The binder covers a surface of strands and loops, together with the end of a helix, on a winged helix-turn-helix domain-containing protein from Bacteroidales. Nonpolar side chains lie there beside serines and charged residues. The binder is a helical miniprotein of 91 residues.

Target sequence: MDNNQISINADIVLQLMNNTPSGLTYNELKERCHLSDKDLSMAIGWLVRENKIMYLSDLDNDRLYLNVYFYF

Starting binder sequence: SEQKLFEMLSSFIDRMIKGVKHGKLDSFEKYARVFKQTVELKKNKISKEHYQKLINLLDELIEEAKKYGDKKALKIAKELRKLVEEAKKEQ

Backbone model:
Amino acid sequence: MDNNQISINADIVLQLMNNTPSGLTYNELKERCHLSDKDLSMAIGWLVRENKIMYLSDLDNDRLYLNVYFYF
Amino acid sequence: SEQKLFEMLSSFIDRMIKGVKHGKLDSFEKYARVFKQTVELKKNKISKEHYQKLINLLDELIEEAKKYGDKKALKIAKELRKLVEEAKKEQ
């Protein structure tokens, strides 16, 4: 897996986040994107590094949202 | 879009309500902080109609905080309601 594939996977994840303003848990995101845990985690890390998504606490899990400083 | 921003803010209130119900004050406070920051940053991008819907949801949050006797959540929920009322009037 190279930087191009990580970026492609990150774009897939970002598209799902753009369509889900109410946020997604990691498991919900995994169910929709059909990526392995490894590939999904790397894509999420890429997007967090770019400040495009953010984590918020949810009951037992973190929930991911579009970063309001970057979007809207 | 403004609709997406409204959906995000509504989700924060829903998560705050769940935090009150489950006694998860740390989760509640994180969502409250992000809700406040988002309104302050984007206040001119939300319609009066959507602000009113957010106020209605914050009234639900206030009632949940009263029901569970959570004085800190109640104070925060009232502060958020006041913030949204003021933002609505500036539209």

Every complex described here is a computed model, and every outcome is a prediction rather than a measurement.

On the binder's first helix, Met8 nestles among target Pro21, Tyr65, Leu66, Val68 and Phe72, while binder Phe12 rests on target Leu56 and Tyr65. The second helix runs from target Ser57 across Leu56 to Val68 and Tyr69, and the following loop meets the target's last residue, Phe72. Each round edits the best binder so far, called the template, and only a predicted gain replaces it.

## Round 1: positions 7 and 15

Glu7Asp with Arg15Leu is predicted to impair binding severely. Position 7 still lies against target Pro21. Binder Arg15, however, forms a salt bridge with target Asp58, despite the nearby positive charge of target Arg63, and leucine only grazes target Arg63 and Tyr65. The missing charge pair is a likely cause, though neither edit is tested alone.

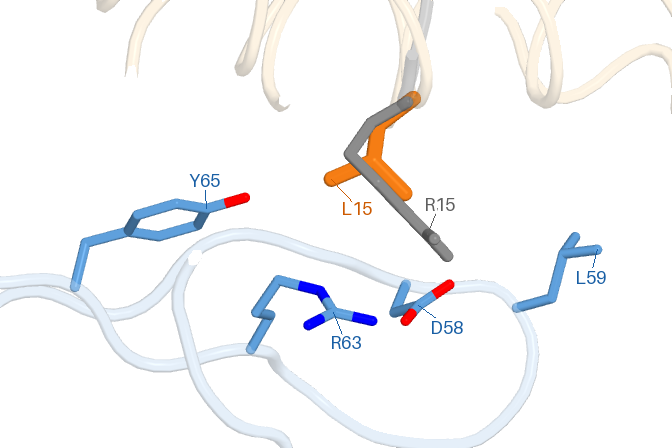
Arg15Leu, with the old side chain in gray, the new one in orange, and target Asp58, Leu59, Arg63 and Tyr65 in blue. In every panel, a dashed line is a polar contact in that particular model; only those that persist from model to model count as bonds in the text.

## Round 2: positions 34 and 41

With Val34Tyr and Leu41Phe, predicted affinity is lower. The tyrosine adds target Met54 to the existing contact with Leu56, and the phenylalanine stays on target Tyr69. Meanwhile, binder Lys42 and Lys45 lose hydrogen bonds to the backbone of target Tyr71 and Phe72, respectively. Bulkier side chains on the second helix may shift the loop that follows it.

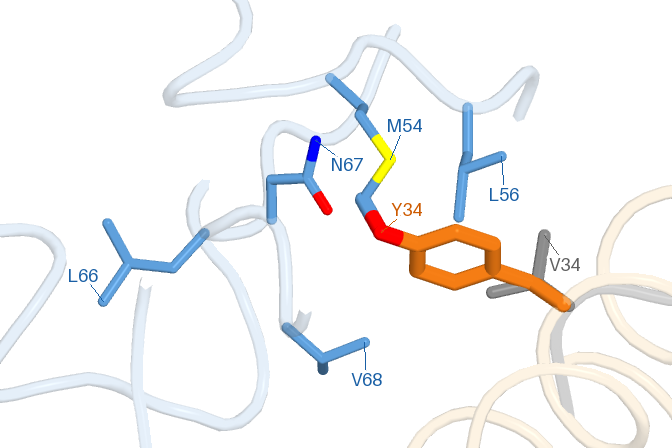
Val34Tyr beside target Met54, Leu56 and Val68.

## Round 3: positions 10 and 84

Ser10Ala and Val84Ala leave predicted binding about the same. Neither position, one on the first helix and one on the fourth, touches the target consistently before or after. Binder Lys45 lets go of target Phe72, which suggests that this contact is dispensable. The template stays as it is.

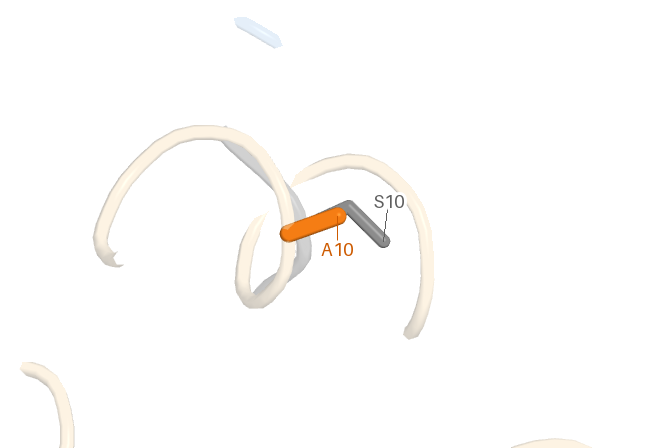
Ser10Ala, with no target residue near enough to draw.

## Round 4: positions 28 and 31

Phe28Leu with Tyr31Phe is computed to be roughly neutral. Position 28 has no lasting target contact with either side chain. At position 31, removing the hydroxyl removes a hydrogen bond to the backbone of target Ser57, but the ring still covers target Leu56 and Tyr65 and now meets Asp58. In this setting, the ring seems to matter more than its hydroxyl.

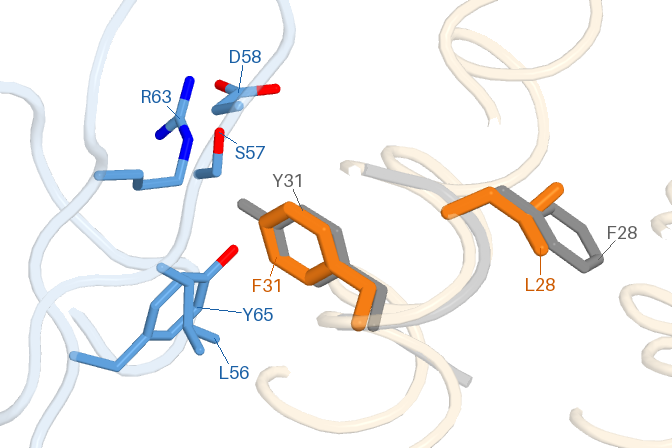
Tyr31Phe and Phe28Leu with target Leu56, Ser57, Asp58 and Tyr65.

## Round 5: positions 5 and 22

The variant carrying Leu5Tyr and His22Ile is predicted to bind more weakly. Near opposite ends of the first helix, these positions keep their target partners, Phe72 and Leu59. Elsewhere, binder Tyr31 loses its hold on target Ser57, and binder Lys42 its hydrogen bond to target Tyr71. The binder may sit a little differently, but the contacts do not single out either edit.

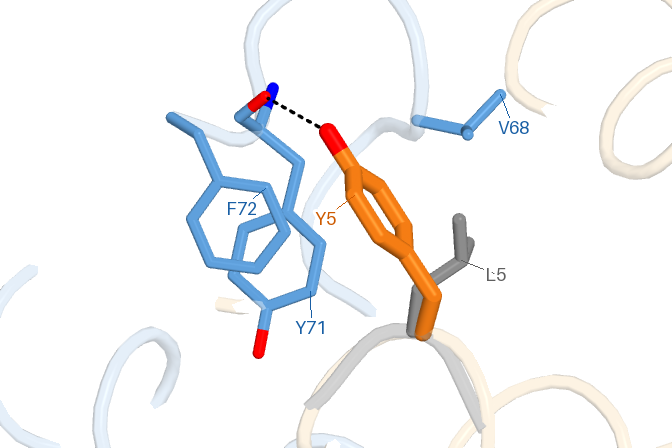
Leu5Tyr near target Val68, Tyr71 and Phe72.

## Round 6: positions 1 and 18

Ser1Ala and Lys18Glu make no appreciable difference to predicted affinity. Before and after, position 1 only brushes target Phe72, and position 18 target Leu59. Binder Met8 slips off target Pro21 without evident cost. The charge reversal is probably tolerated because it lies at the rim and breaks no salt bridge with the target.

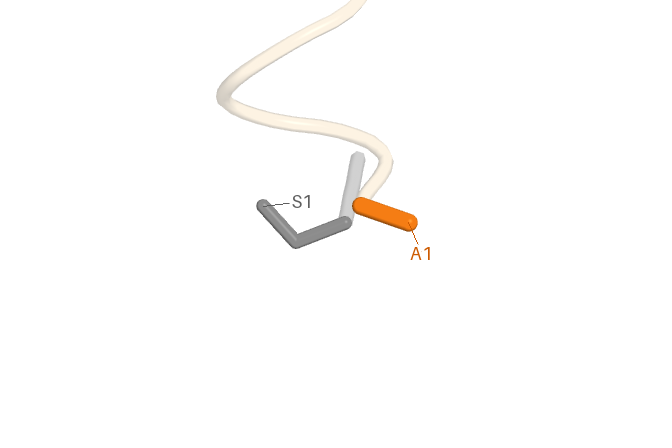
Ser1Ala, with no target residue within drawing range.

## Round 7: positions 11 and 46

Ser11Asp together with Ile46Leu is predicted to improve binding, and both enter the template. The aspartate gives up serine's hydrogen bond to the backbone of target Ser22, but still rests on that residue and hydrogen bonds to target Tyr65. Loop position 46 remains off the interface.

Binder Arg15 now leans on target Asp58 and Arg63, and binder Tyr31 gains a hydrogen bond to target Tyr65, while binder Lys45 releases target Phe72. A negative charge at position 11 plausibly eases the repulsion between the two arginines, although an effect of Ile46Leu cannot be excluded.

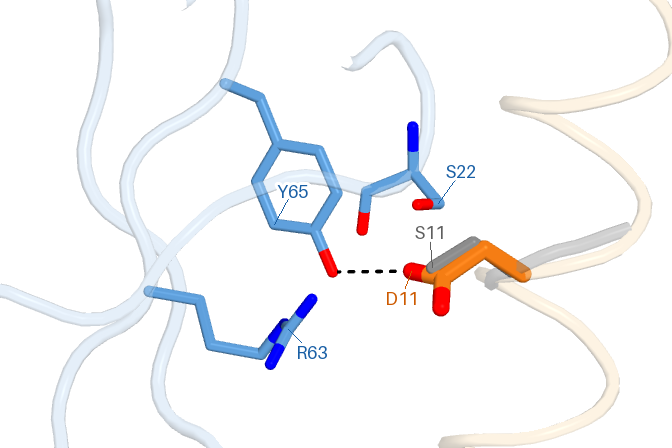
Ser11Asp among target Ser22, Arg63 and Tyr65.

## Round 8: positions 7, 8 and 42

Glu7Asp, Met8Val and Lys42Glu bring a large predicted loss. The variant cannot be placed reliably on the target, so only the old contacts offer clues. Valine is probably too short to fill methionine's nonpolar niche. Glutamate cannot donate lysine's hydrogen bonds to the backbone of target Tyr71 and Phe72, and the target's terminal carboxylate may repel it.

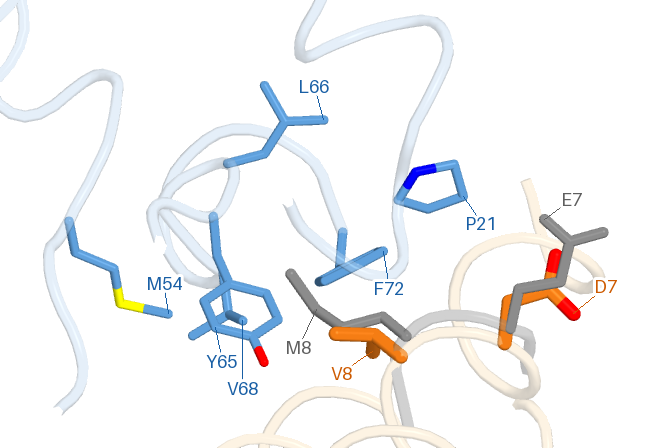
Met8Val and Glu7Asp with target Pro21, Tyr65, Leu66, Val68 and Phe72.

## Round 9: positions 7 and 42

Glu7Tyr with Lys42Trp is computed to be strongly unfavorable. The new rings lie against target Pro21 and Phe72, respectively, but lysine's hydrogen bonds to the target backbone disappear. Binder Ser27 also loses a hydrogen bond to target Ser57, and binder Thr38 leaves target Val68. A new salt bridge from binder Asp11 to target Arg63 apparently cannot compensate.

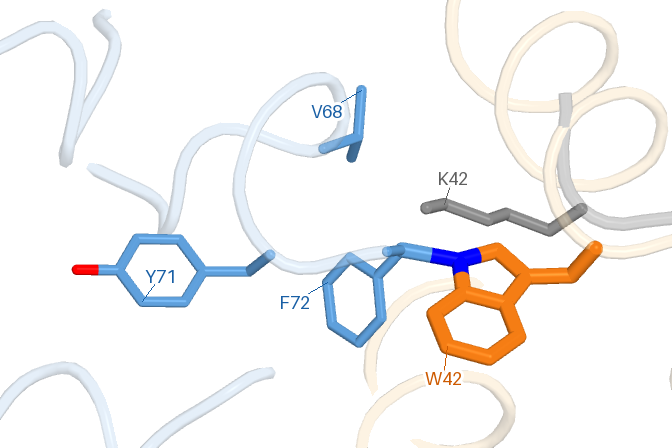
Lys42Trp next to target Val68, Tyr71 and Phe72.

## Round 10: positions 4 and 18

After Lys4His and Lys18Phe, predicted affinity is much lower, and the modeled arrangement is uncertain. In the template, binder Lys4 stretches along target Pro21 and Phe72 and donates a hydrogen bond to the backbone of target Asn18. Histidine may lack the reach to do this. Position 18 is peripheral and accepts glutamate in round 6, which makes Lys4His the likelier cause without clearing the phenylalanine.

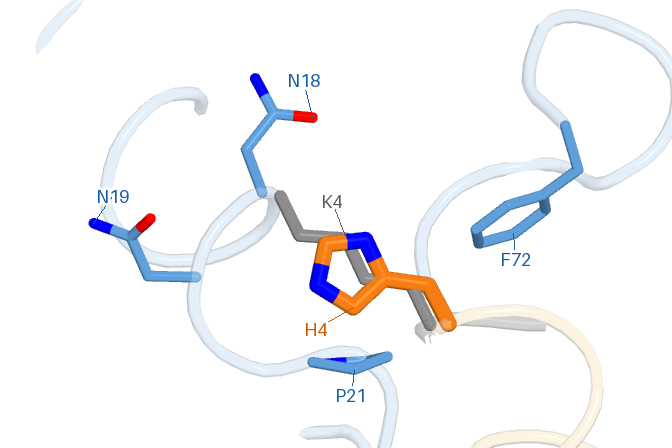
Lys4His laid onto the template's pose, with target Asn18, Asn19, Pro21 and Phe72.

## Round 11: positions 7 and 38

Glu7Asp and Thr38Val are predicted to impair binding. Aspartate keeps the contact with target Pro21, but valine, although shaped like threonine, no longer holds steadily to target Val68. Binder Met8 loses target Pro21 and binder Lys42 its bond to target Tyr71, while binder Lys4 gains one to target Asn18. Looser packing along either helix could account for the result.

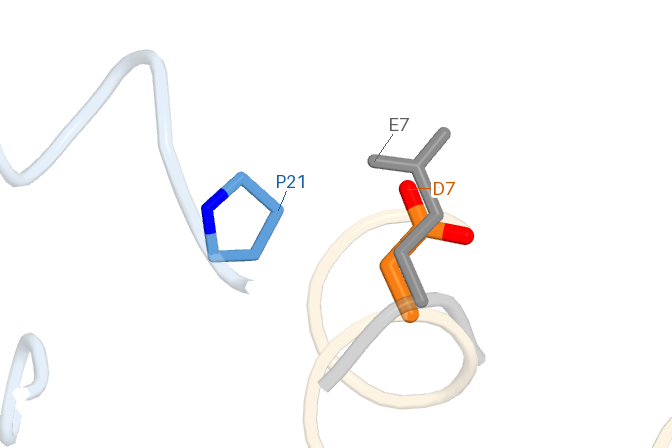
Glu7Asp beside target Pro21.

## Round 12: positions 30, 34 and 38

Lys30Gln, Val34Ala and Thr38Ala yield a predicted gain, and all are carried forward. Where lysine hydrogen bonds to target Ser57, glutamine lies against that residue and bonds to its backbone. Binder Ala34 keeps target Leu56 while giving up Met54, and binder Ala38 still touches target Val68, now joined by binder Lys42.

Some packing is lost, including that of binder Met8 on target Tyr65 and Leu66. Alanine is small and favors helices, so it may help the second helix settle against the target, but the credit belongs to the edits as a group.

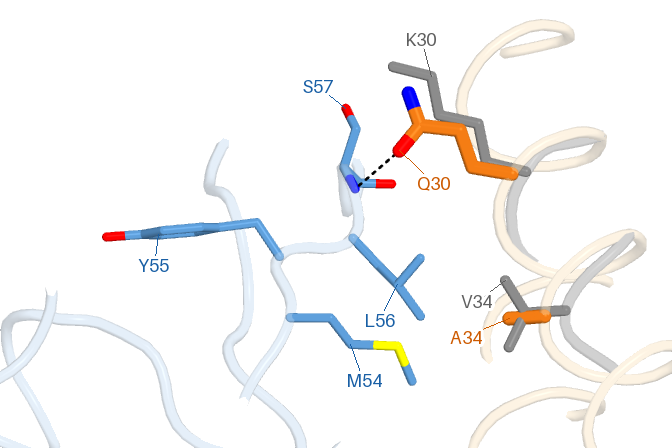
Lys30Gln and Val34Ala with target Met54, Tyr55, Leu56 and Ser57.

## Round 13: positions 26, 30 and 38

With Asp26Gln, Gln30Asn and Ala38Asp, the design is predicted to bind far more weakly. No dependable model of the complex emerges. In the template, position 26 hardly reaches target Ser57, so the other edits are more suspect. Asparagine may fall short of that serine's backbone, and aspartate would press a charge against nonpolar target Val68.

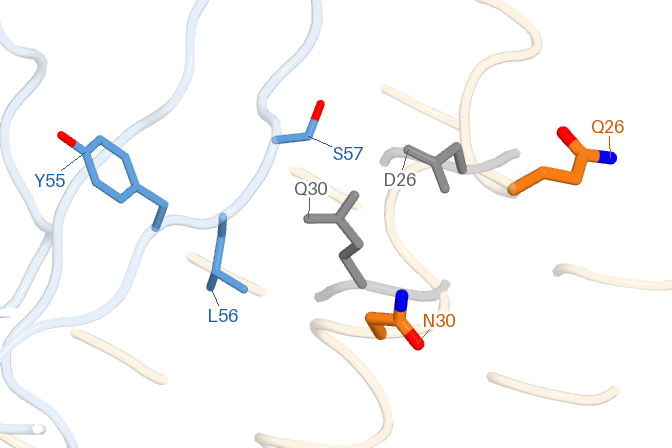
Gln30Asn and Asp26Gln laid onto the template's pose, near target Tyr55, Leu56 and Ser57.

## Round 14: positions 7 and 22

The pairing of Glu7Ser and His22Arg is computed to be unfavorable. Serine still meets target Pro21 and arginine still meets target Leu59, so the contacts do not explain the outcome. Both edits make the binder more positive, but whether that matters is unresolved.

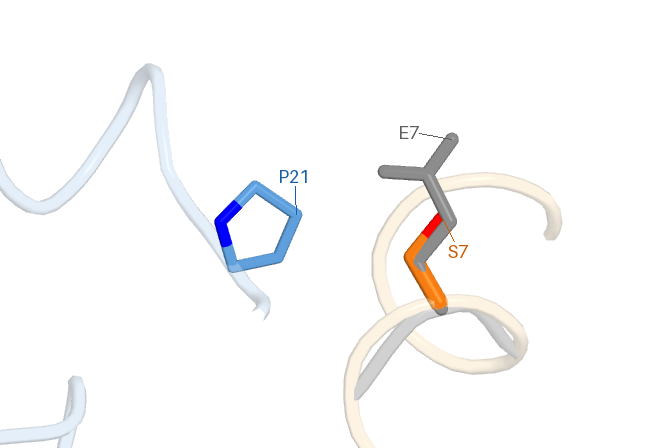
Glu7Ser next to target Pro21.

## Round 15: positions 19 and 28

Gly19Leu and Phe28Val give a design predicted to bind more tightly, which becomes the template. Glycine, lacking a side chain, scarcely reaches target Leu59, whereas leucine fits against both Asp58 and Leu59 in that loop. Position 28 stays off the interface.

Binder Asp11 gains a salt bridge to target Arg63, and binder Ser27 and Tyr31 gain hydrogen bonds to target Ser57 and Asp58, although binder Arg15 and Lys24 lose some packing. Leucine probably fills a gap and steadies the first helix, while Phe28Val may contribute from within the binder.

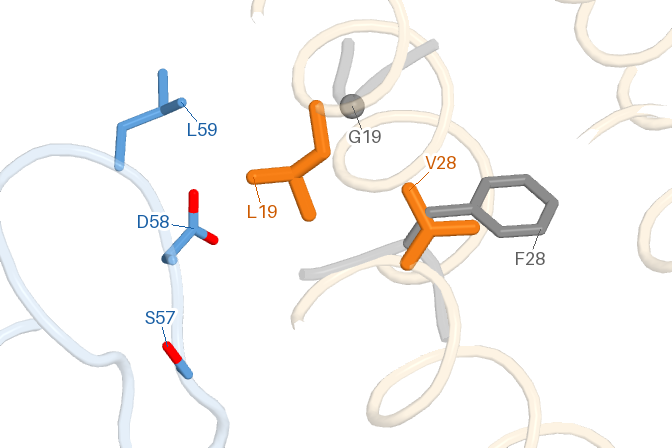
Gly19Leu and Phe28Val with target Ser57, Asp58 and Leu59.

## Round 16: positions 7, 19 and 30

Glu7Trp, Leu19Ala and Gln30Val are predicted to impair binding greatly. Tryptophan stays on target Pro21, but alanine surrenders nearly all of leucine's contact with target Asp58 and Leu59. Valine touches target Leu56 and Ser57 without glutamine's hydrogen bond, and binder Ser27 loses its bonds to that serine too. A weaker grip on this target loop is a reasonable explanation.

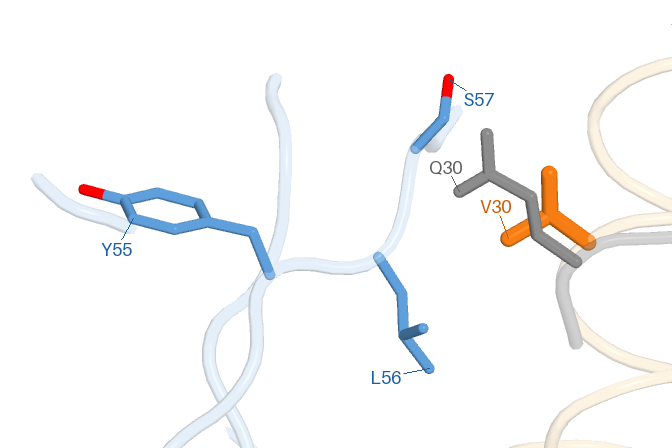
Gln30Val beside target Tyr55, Leu56 and Ser57.

## Round 17: positions 24 and 34

Lys24Leu with Ala34Leu produces a predicted loss. Each leucine adds packing, on target Leu59 and Met54, respectively. Yet binder Phe12 comes off target Leu56, binder Met8 comes off target Pro21, and binder Ser27 loses a hydrogen bond to target Ser57. As in round 2, bulk at position 34 may buy local contact at the expense of the wider fit.

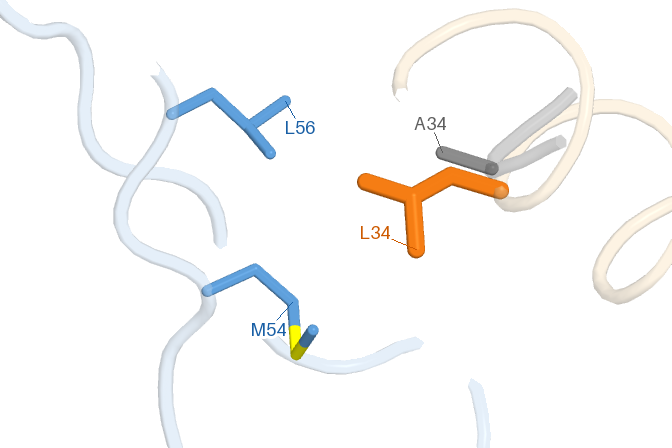
Ala34Leu with target Met54 and Leu56.

## Round 18: positions 31 and 42

For Tyr31Thr and Lys42Trp, predicted affinity is lower. Binder Tyr31 covers target Leu56, Asp58 and Tyr65 and hydrogen bonds to the latter two, while threonine makes only glancing contact. Tryptophan rests on target Phe72 and bonds to the backbone of target Val68 instead of Phe72. The salt bridge from binder Asp11 to target Arg63 also disappears. Losing the central ring probably matters, though tryptophan may share the blame.

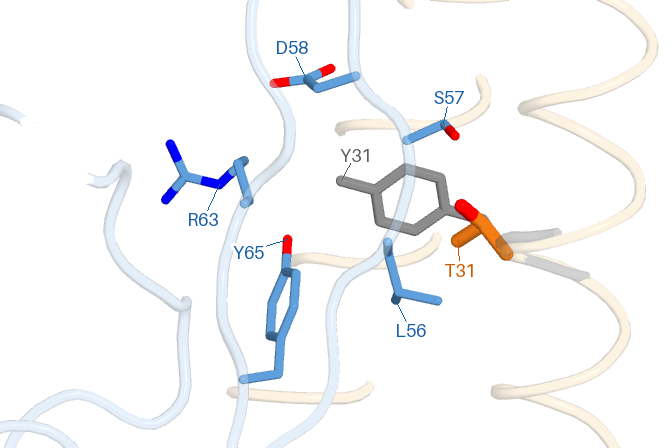
Tyr31Thr among target Leu56, Ser57, Asp58 and Tyr65.

## Round 19: positions 1, 7 and 31

Ser1Tyr, Glu7Tyr and Tyr31Asp are computed to be highly unfavorable, and the binder's placement is too uncertain to read contacts. In the template, positions 1 and 7 lie at the edge, by target Phe72 and Pro21. Position 31 is central, and aspartate there would remove the ring from target Leu56 and Tyr65 while bringing a like charge near target Asp58, a plausible source of the loss.

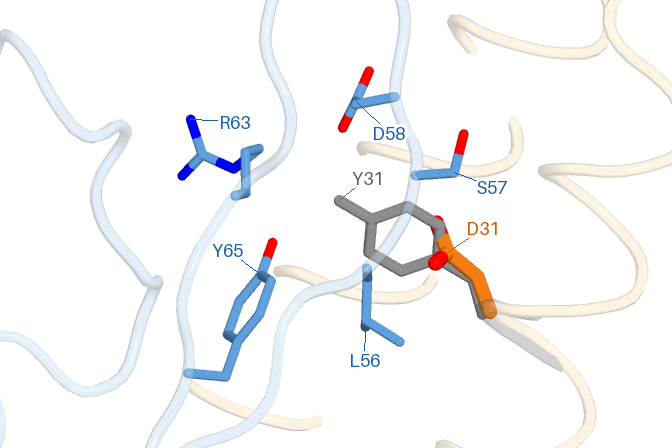
Tyr31Asp laid onto the template's pose, with target Leu56, Asp58, Arg63 and Tyr65.

## The final design

The best design is the template from round 15, carrying Ser11Asp, Gly19Leu, Phe28Val, Lys30Gln, Val34Ala, Thr38Ala and Ile46Leu. It is predicted to bind far more tightly than the starting binder, and its interface is modeled with confidence.

Final binder sequence: SEQKLFEMLSDFIDRMIKLVKHGKLDSVEQYARAFKQAVELKKNKLSKEHYQKLINLLDELIEEAKKYGDKKALKIAKELRKLVEEAKKEQ

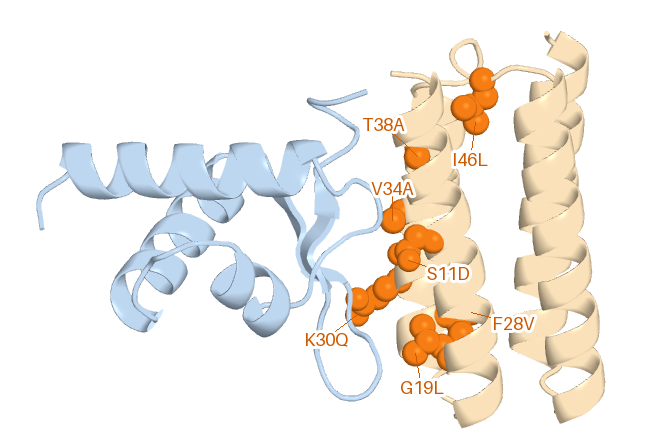
The final complex, with the target in pale blue, the binder in pale orange, and side chains that differ from the start as orange spheres.

## What this target wants

Because the edits come in groups, preferences at single positions are inferences. The predictions favor nonpolar cover: binder Met8 against target Pro21, Val68 and Phe72, aromatic rings at binder positions 12 and 31 over target Leu56 and Tyr65, and binder Leu19 against target Asp58 and Leu59. Small side chains suit binder positions 34 and 38, facing target Leu56 and Val68.

Around this core, they favor matched polar groups. Binder Asp11 and Arg15 pair with target Arg63 and Asp58, binder Ser27 and Gln30 hydrogen bond to target Ser57, and binder Lys4 and Lys42 reach the target backbone at Asn18 and Phe72.

On the binder, the predictions argue against bulk at position 34, negative charge at 31, 38 or 42, and shorter side chains at 4, 8, 15 or 19. Every variant replacing binder Glu7 also shows a predicted loss, always alongside other edits, so keeping that glutamate is the cautious choice.